The target is a type II toxin-antitoxin system prevent-host-death family antitoxin from Demequina.

Target sequence: MTATSDYPSMADARASLAAVLDAAAAGGAVTIGRRGRPASAVVGAEQLRAFLARSVPSRAQVLVEDDGFVLLLEGSPFVSEGETLDDAVTEMILALREYAEDWVDHLHAASNHEQSWGLVNLVRLSDDGQLAGWLTA

Starting minibinder sequence: SRKLLVKFYKLAYDIWKKIIGLSDKTDLKMYEGDNGIYAIEVTIDDDIYIYLMDKNGKVKKIKL

Folding the sequences together gives this model.
Amino acid sequence: MTATSDYPSMADARASLAAVLDAAAAGGAVTIGRRGRPASAVVGAEQLRAFLARSVPSRAQVLVEDDGFVLLLEGSPFVSEGETLDDAVTEMILALREYAEDWVDHLHAASNHEQSWGLVNLVRLSDDGQLAGWLTA
Amino acid sequence: SRKLLVKFYKLAYDIWKKIIGLSDKTDLKMYEGDNGIYAIEVTIDDDIYIYLMDKNGKVKKIKL
């Protein structure tokens, strides 16, 4: 049984796009239906980002060596190195952005990559400063 | 050793990038064992492969 959407069709949503965006900005999740397809939700981007940042822990670990820093995310295959912590963080952000791009392009349909939805969207919704804060929190 | 742990994570990432998209039933799990044994379990459909890294960083691949 499919729940009724706020806008049952693409045409309905298109006709009222400003209202859709205004309601999402006010904090609502606005649903848009499509025949024979799962409904979509429009939400405020920063609200979603903040929720994902709290819900998807980085599990970052910093290892200090004589000649630099290593940053790794426990339990996932992300690692970076740098002469400074800032360098290691910068390299980690590049790796995460590369993964998020690959995920969108090739990987979202693979069953084992569905679990990355939270991480990928956090990365895509965050600027570098926000990701650095998330990695170092 | 930190160098071994870094090598382990880099191996896992390299494998992950290579197997990603081969099948919709692909998975990778990392095991950080005591006594210097690290393992990566890779599943591609019904096939399971184990990559074992010893304390010297040597890697052996086993199909189950």
């Amino acid at each position: 049984m499919t729940a009724t959407s706020d806008y049952p069709s693409m045409a309905d949503a298109r006709a009222s796009l400003a209202a859709v965006l205004d309601a999402a900005a006010a904090g609502g999740a606005v649903t848009i239906g499509r025949r024979g397809r799962p409904a979509s939700a429009v939400v405020g981007a920063e609200q979603l980002r903040a929720f994902l940042a709290r819900s998807v822990p980085s599990r970052a670990q910093v290892l200090v060596e004589d000649d630099g820093f290593v940053l790794l995310l426990e339990g996932s295959p992300f690692v970076s190195e740098g002469e400074t912590l800032d360098d290691a963080v910068t390299e980690m952000i590049l790796a995460l952005r590369e993964y998020a791009e690959d995920w969108v392009d090739h990987l979202h349909a693979a069953s084992n990559h569905e679990q990355s939805w939270g991480l990928v969207n956090l990365v895509r919704l965050s600027d570098d400063g926000q990701l650095a804060g998330w990695l170092t929190a | 050793s930190r160098k071994l742990l870094v090598k382990f994570y880099k191996l896992a990432y390299d494998i992950w990038k290579k197997i990603i998209g081969l099948s919709d039933k692909t998975d990778l799990k990392m095991y950080e064992g005591d006594n210097g044994i690290y393992a990566i379990e890779v599943t591609i459909d019904d096939d399971i492969y184990i990559y074992l890294m010893d304390k010297n960083g040597k890697v052996k691949k086993i199909k189950l």

Every structure and every effect on binding described here comes from computation, not from experiment.

Could Y9W boost the binder's affinity for the target?

Prediction: No, it likely reduces binding. Y9, on the binder's first helix, lies against target L72, P77 and V79 and hydrogen-bonds to the backbone of G75. Tryptophan is bulkier and lacks the hydroxyl, so it may fit poorly, though the variant cannot be placed reliably.

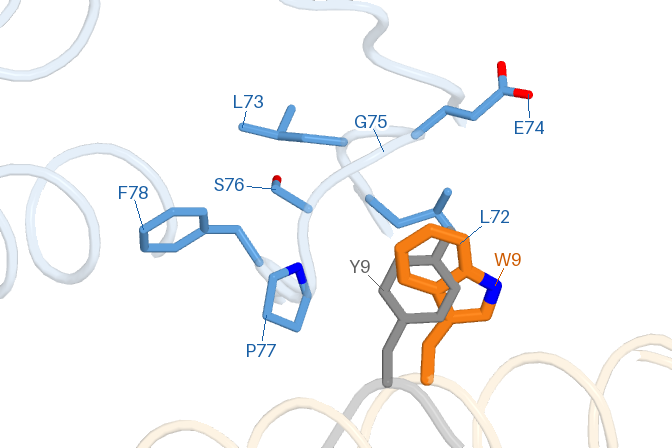
Y9W, with the old side chain gray, the new one orange, and target residues including L72, G75 and P77 blue. Each close-up shows one of several predicted models, with close polar atoms joined by dashes; a bond that most other predictions lack is treated as absent in the text.

Does Y9K impair binding to the target?

Prediction: Yes, binding is impaired. No dependable bound structure emerges, but a flexible, charged lysine is probably a poor replacement for a ring among the target's nonpolar L72, P77 and V79.

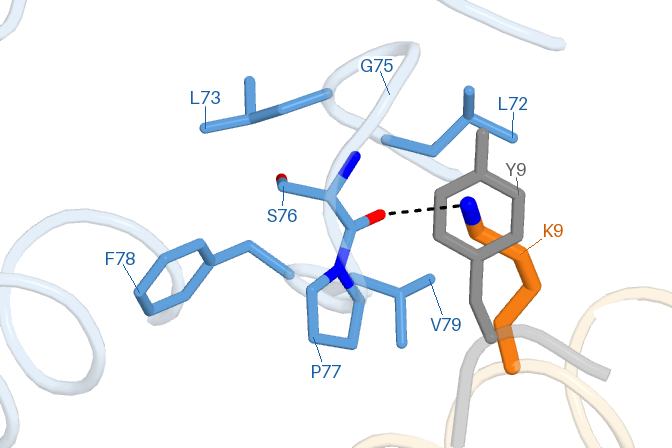
Y9K beside target L72, G75, P77 and V79.

Does Y9I/K10R reduce binding?

Prediction: Yes, it reduces it greatly. This step removes the tyrosine and also alters its helix neighbor K10, which touches target V79 and forms a salt bridge with E81. Arginine keeps the charge, making the lost ring the likelier cause, but the variant's placement is uncertain and neither substitution is tested alone.

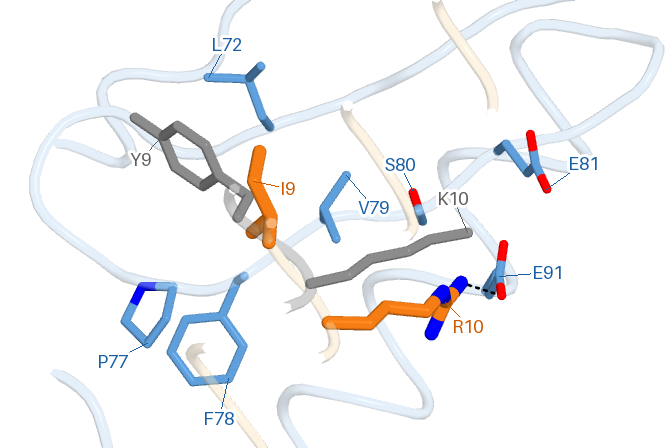
Y9I/K10R near target L72, V79 and E81.

Does V6I make this binder stickier to the target?

Prediction: Yes, stickier. On the first helix, V6 reaches only target V70, whereas isoleucine also meets L63 and E65. Its extra carbon appears to fill spare room against the target's strands. V6I enters the working design.

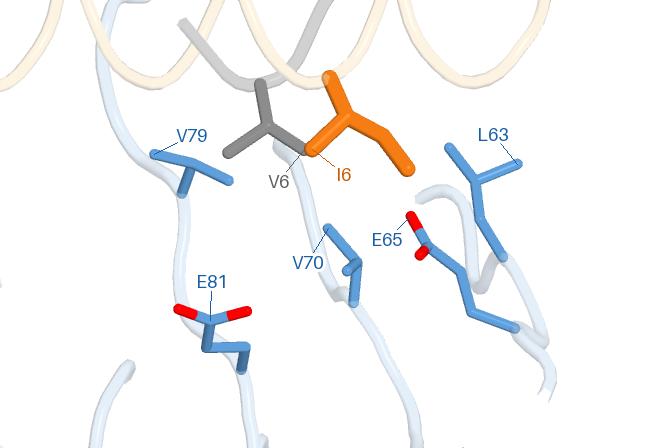
V6I with target L63, E65 and V70.

Up, down, or flat: where does binding go after I6K/S23F?

Prediction: Down. Lysine forms salt bridges with target E65 and E81 but gives up L63, suggesting that nonpolar packing is worth more here than added charge pairs. Binder loop position 23 has no lasting target contact as either residue, though adjacent D24 loses target A110. Either substitution could contribute.

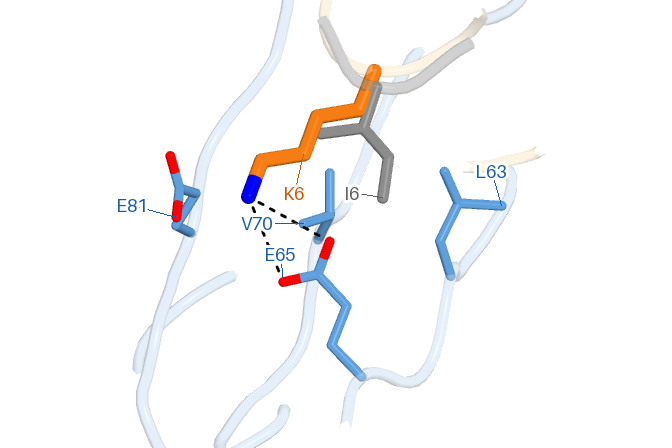
I6K with target L63, E65, V70 and E81.

Would you keep the R2Q variant or drop it?

Prediction: Keep it; binding improves. Near the start of the helix, glutamine preserves arginine's contact with target L63 and its hydrogen bond to the V64 backbone, and adds a hydrogen bond to E65. Binder K3 also gains a salt bridge with target D66. These additions plausibly explain the gain, and R2Q joins the working design.

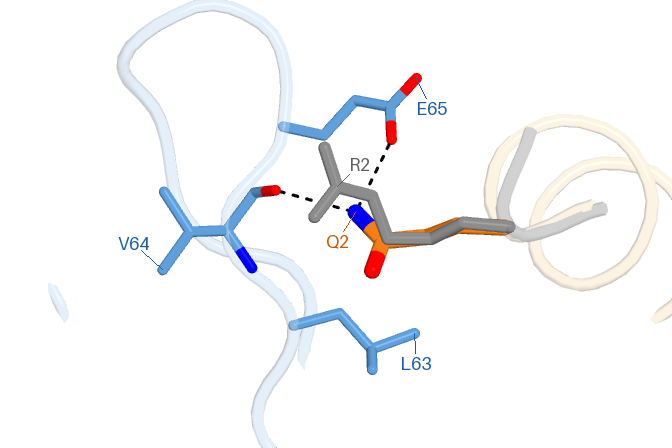
R2Q alongside target L63, V64 and E65.

Could Y9E/M30P strengthen the binder's hold on the target?

Prediction: No, it likely weakens binding sharply. Glutamate puts a negative charge where Y9 meets target L72, V79 and the acidic E74. Proline may distort the binder's first strand, where M30 rests on target S76 and P77. The variant yields no trustworthy complex, and the two effects cannot be separated.

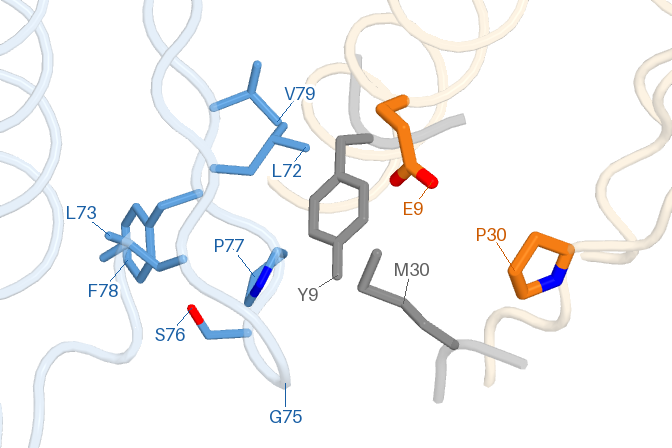
Y9E/M30P near target L72, S76, P77 and V79.

Does A12L impair binding?

Prediction: Yes, binding is severely impaired. Both residues touch target P77 from the binder's helix, but with leucine present, binder M30 loses its own contact with that proline. The larger side chain may crowd a snug site. New contacts made by binder K10, W16 and I20 do not compensate.

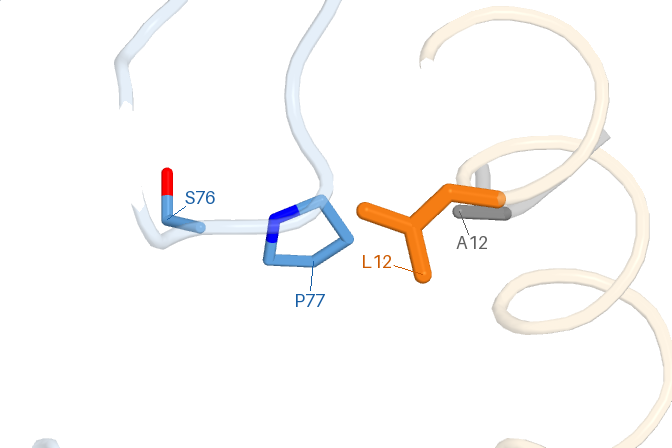
A12L next to target S76 and P77.

Does Y13A/T26V reduce binding to the target?

Prediction: No, it increases it. Helix residue Y13 covers target P77, F78 and V79, while alanine only grazes P77 and V79. On the binder's first strand, position 26 loses a backbone hydrogen bond to target H113. Binder I20 gains contact with target D102, but binder E32 comes near the like-charged target E74. These contacts do not explain the improvement. Both substitutions pass into the working design.

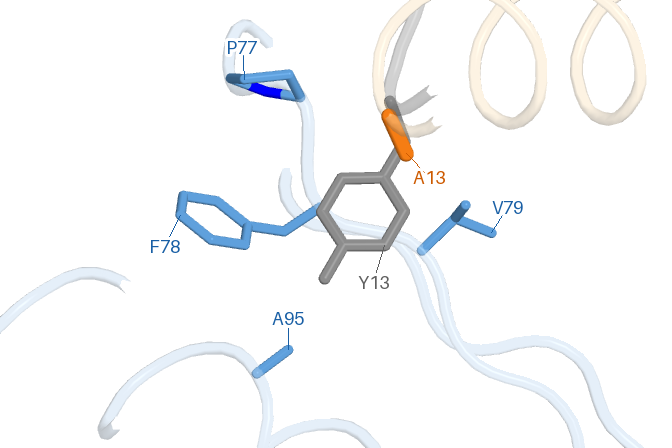
Y13A with target P77, F78 and V79.

Does I20T/N35D make the binder stickier?

Prediction: Yes, stickier. Helix residue I20 lies against target Y99 and D102; the smaller, more polar threonine instead meets L107 and makes a backbone hydrogen bond to H106. Binder loop position 35 has no stable target contact before or after, and binder E32 no longer sits close to target E74. Both substitutions are carried forward, with the credit unresolved.

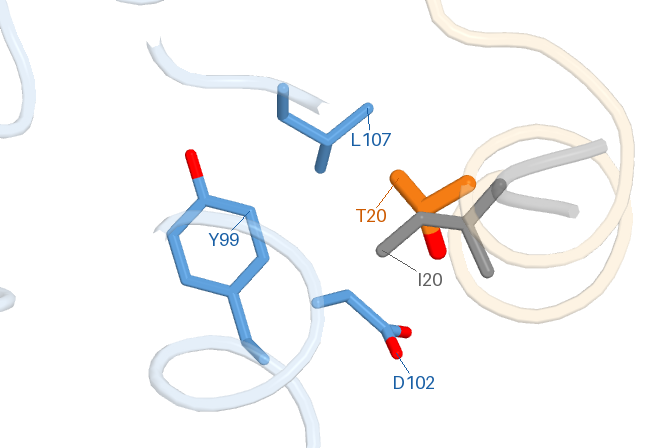
I20T among target Y99, D102 and L107.

Is binding up, down, or flat after Q2E/L28A?

Prediction: Down, by a lot. Glutamate loses the hydrogen bonds that Q2 makes to target V64 and E65, and binder K3 loses its salt bridges to target E65 and D66, consistent with repulsion from this acidic stretch. On the first strand, shortening L28 removes its contact with target P77. Both losses may matter.

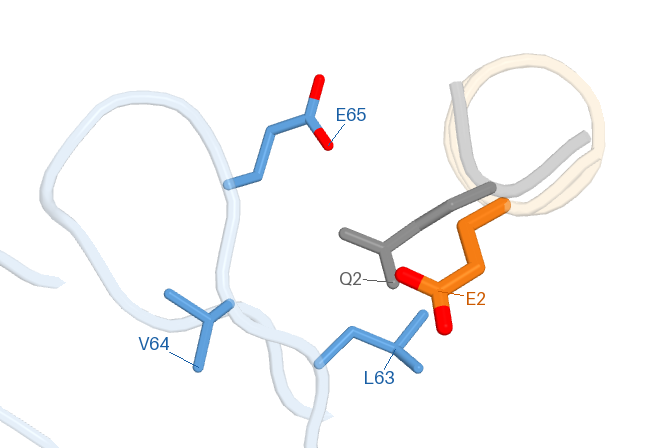
Q2E alongside target L63, V64 and E65.

Would you keep Y9V or drop it?

Prediction: Drop it; binding suffers badly. Valine still touches target L72 and V79 but loses E74 and the hydrogen bond to G75. Salt bridges from binder K3 and K17 to target D66 and E98, respectively, also disappear. Nonpolar character alone seems insufficient without tyrosine's reach and hydroxyl.

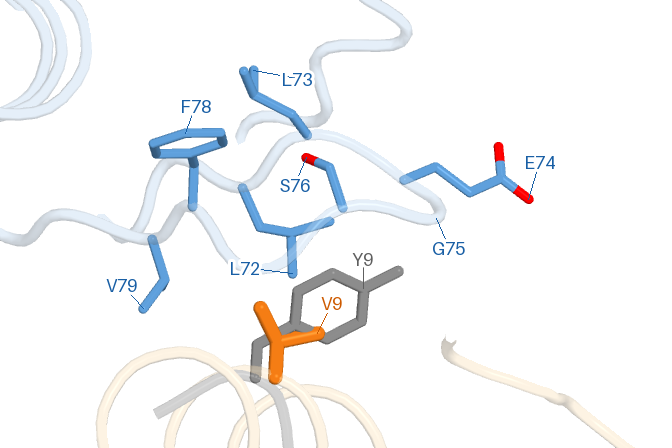
Y9V with target L72, E74, G75 and V79.

Could T20I/S23V boost affinity for the target?

Prediction: No, it likely reduces binding. Isoleucine regains target Y99 and D102 while retaining H106 and L107, and binder position 23 only brushes the target either way. Elsewhere, binder K17 loses its salt bridge to target E98, and binder D24 loses target H106. Those losses may outweigh the added packing, though neither substitution can be singled out.

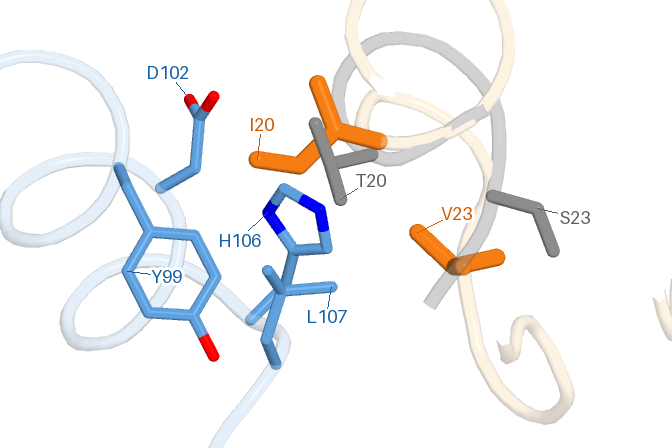
T20I/S23V near target Y99, D102, H106 and L107.

Does D27E impair binding to the target?

Prediction: No; binding is left about the same. This first-strand position touches target N112 with either acid. The longer glutamate adds a hydrogen bond to it without evident benefit, so the working design retains D27.

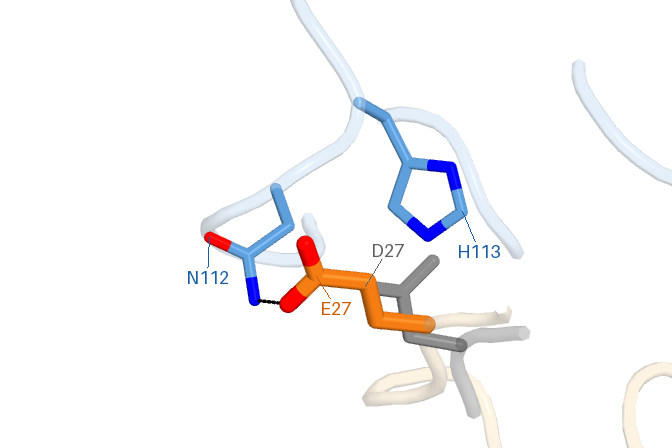
D27E beside target N112 and H113.

Does V26Y reduce binding?

Prediction: Yes, it reduces it. In the current working design, V26 makes backbone hydrogen bonds to target N112 and H113. Tyrosine keeps neither, and binder T20 loses target L107. The large ring may shift the strand away from this part of the target.

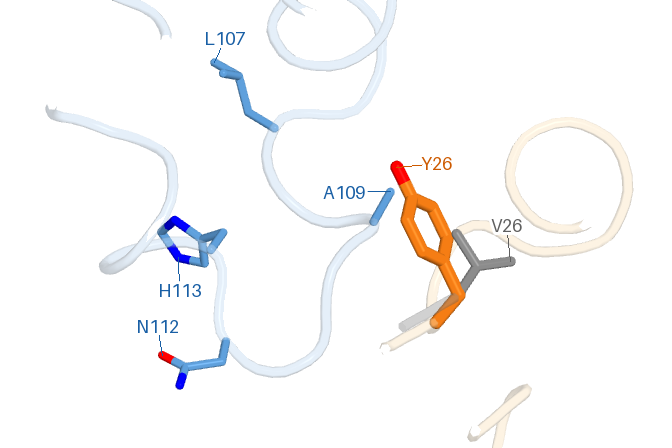
V26Y with target L107, N112 and H113.

Does Y9P make this binder stickier to the target?

Prediction: No, far less sticky. Proline removes the ring that meets target L72, E74 and V79, along with the hydroxyl available to G75. It also lacks a backbone NH and may disrupt the binder's helix, although there is no reliable model of the complex to confirm this.

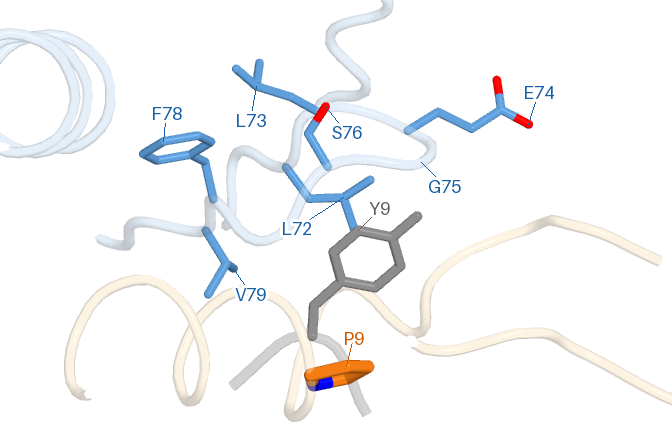
Y9P laid onto the earlier design's pose, with target L72, E74, G75 and V79.

Up, down, or flat: what happens to binding with L28D?

Prediction: Down, steeply. From the binder's first strand, L28 rests against target P77, which aspartate scarcely reaches. A short, charged side chain probably cannot cover the nonpolar proline ring, a reading that also fits the lost contact in Q2E/L28A.

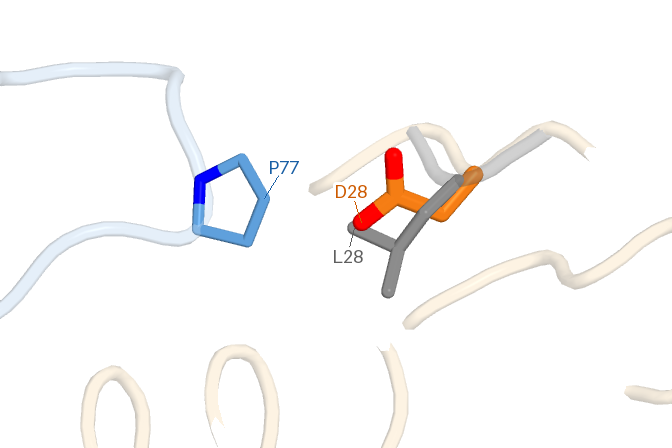
L28D next to target P77.

The best design overall carries R2Q/V6I/Y13A/I20T/T26V/N35D. It is predicted to bind far better than the start, and its interface is modelled with confidence.

Final sequence: SQKLLIKFYKLAADIWKKITGLSDKVDLKMYEGDDGIYAIEVTIDDDIYIYLMDKNGKVKKIKL

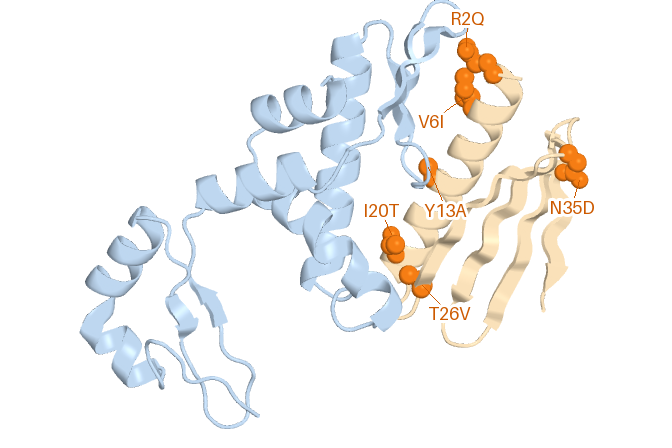
The final complex, with the target pale blue, the binder pale orange, and side chains that differ from the start as orange spheres.

What does this target want from a binder?

The predictions favor a helix anchored by Y9, which combines packing against target L72, E74 and V79 with a hydrogen bond to G75. Every variant that replaces it fares worse. They also favor a close nonpolar fit around target P77, supplied by the binder's small A12 and larger L28, M30 and W16, the last never varied.

Along the target's strands, the preferred binder residues are a neutral, hydrogen-bonding glutamine at 2 and a hydrophobic isoleucine at 6. Binder lysines complement the target's acids: K3 pairs with E65 and D66, K10 with E81, and K17 with E98. Compact residues at binder positions 13, 20 and 26 are favored too, though each arrives in a paired step. The predictions argue against added bulk at 12 or 26 and a short or charged residue at 28 and, less conclusively, against an acid at 2, lysine at 6 or proline at 30.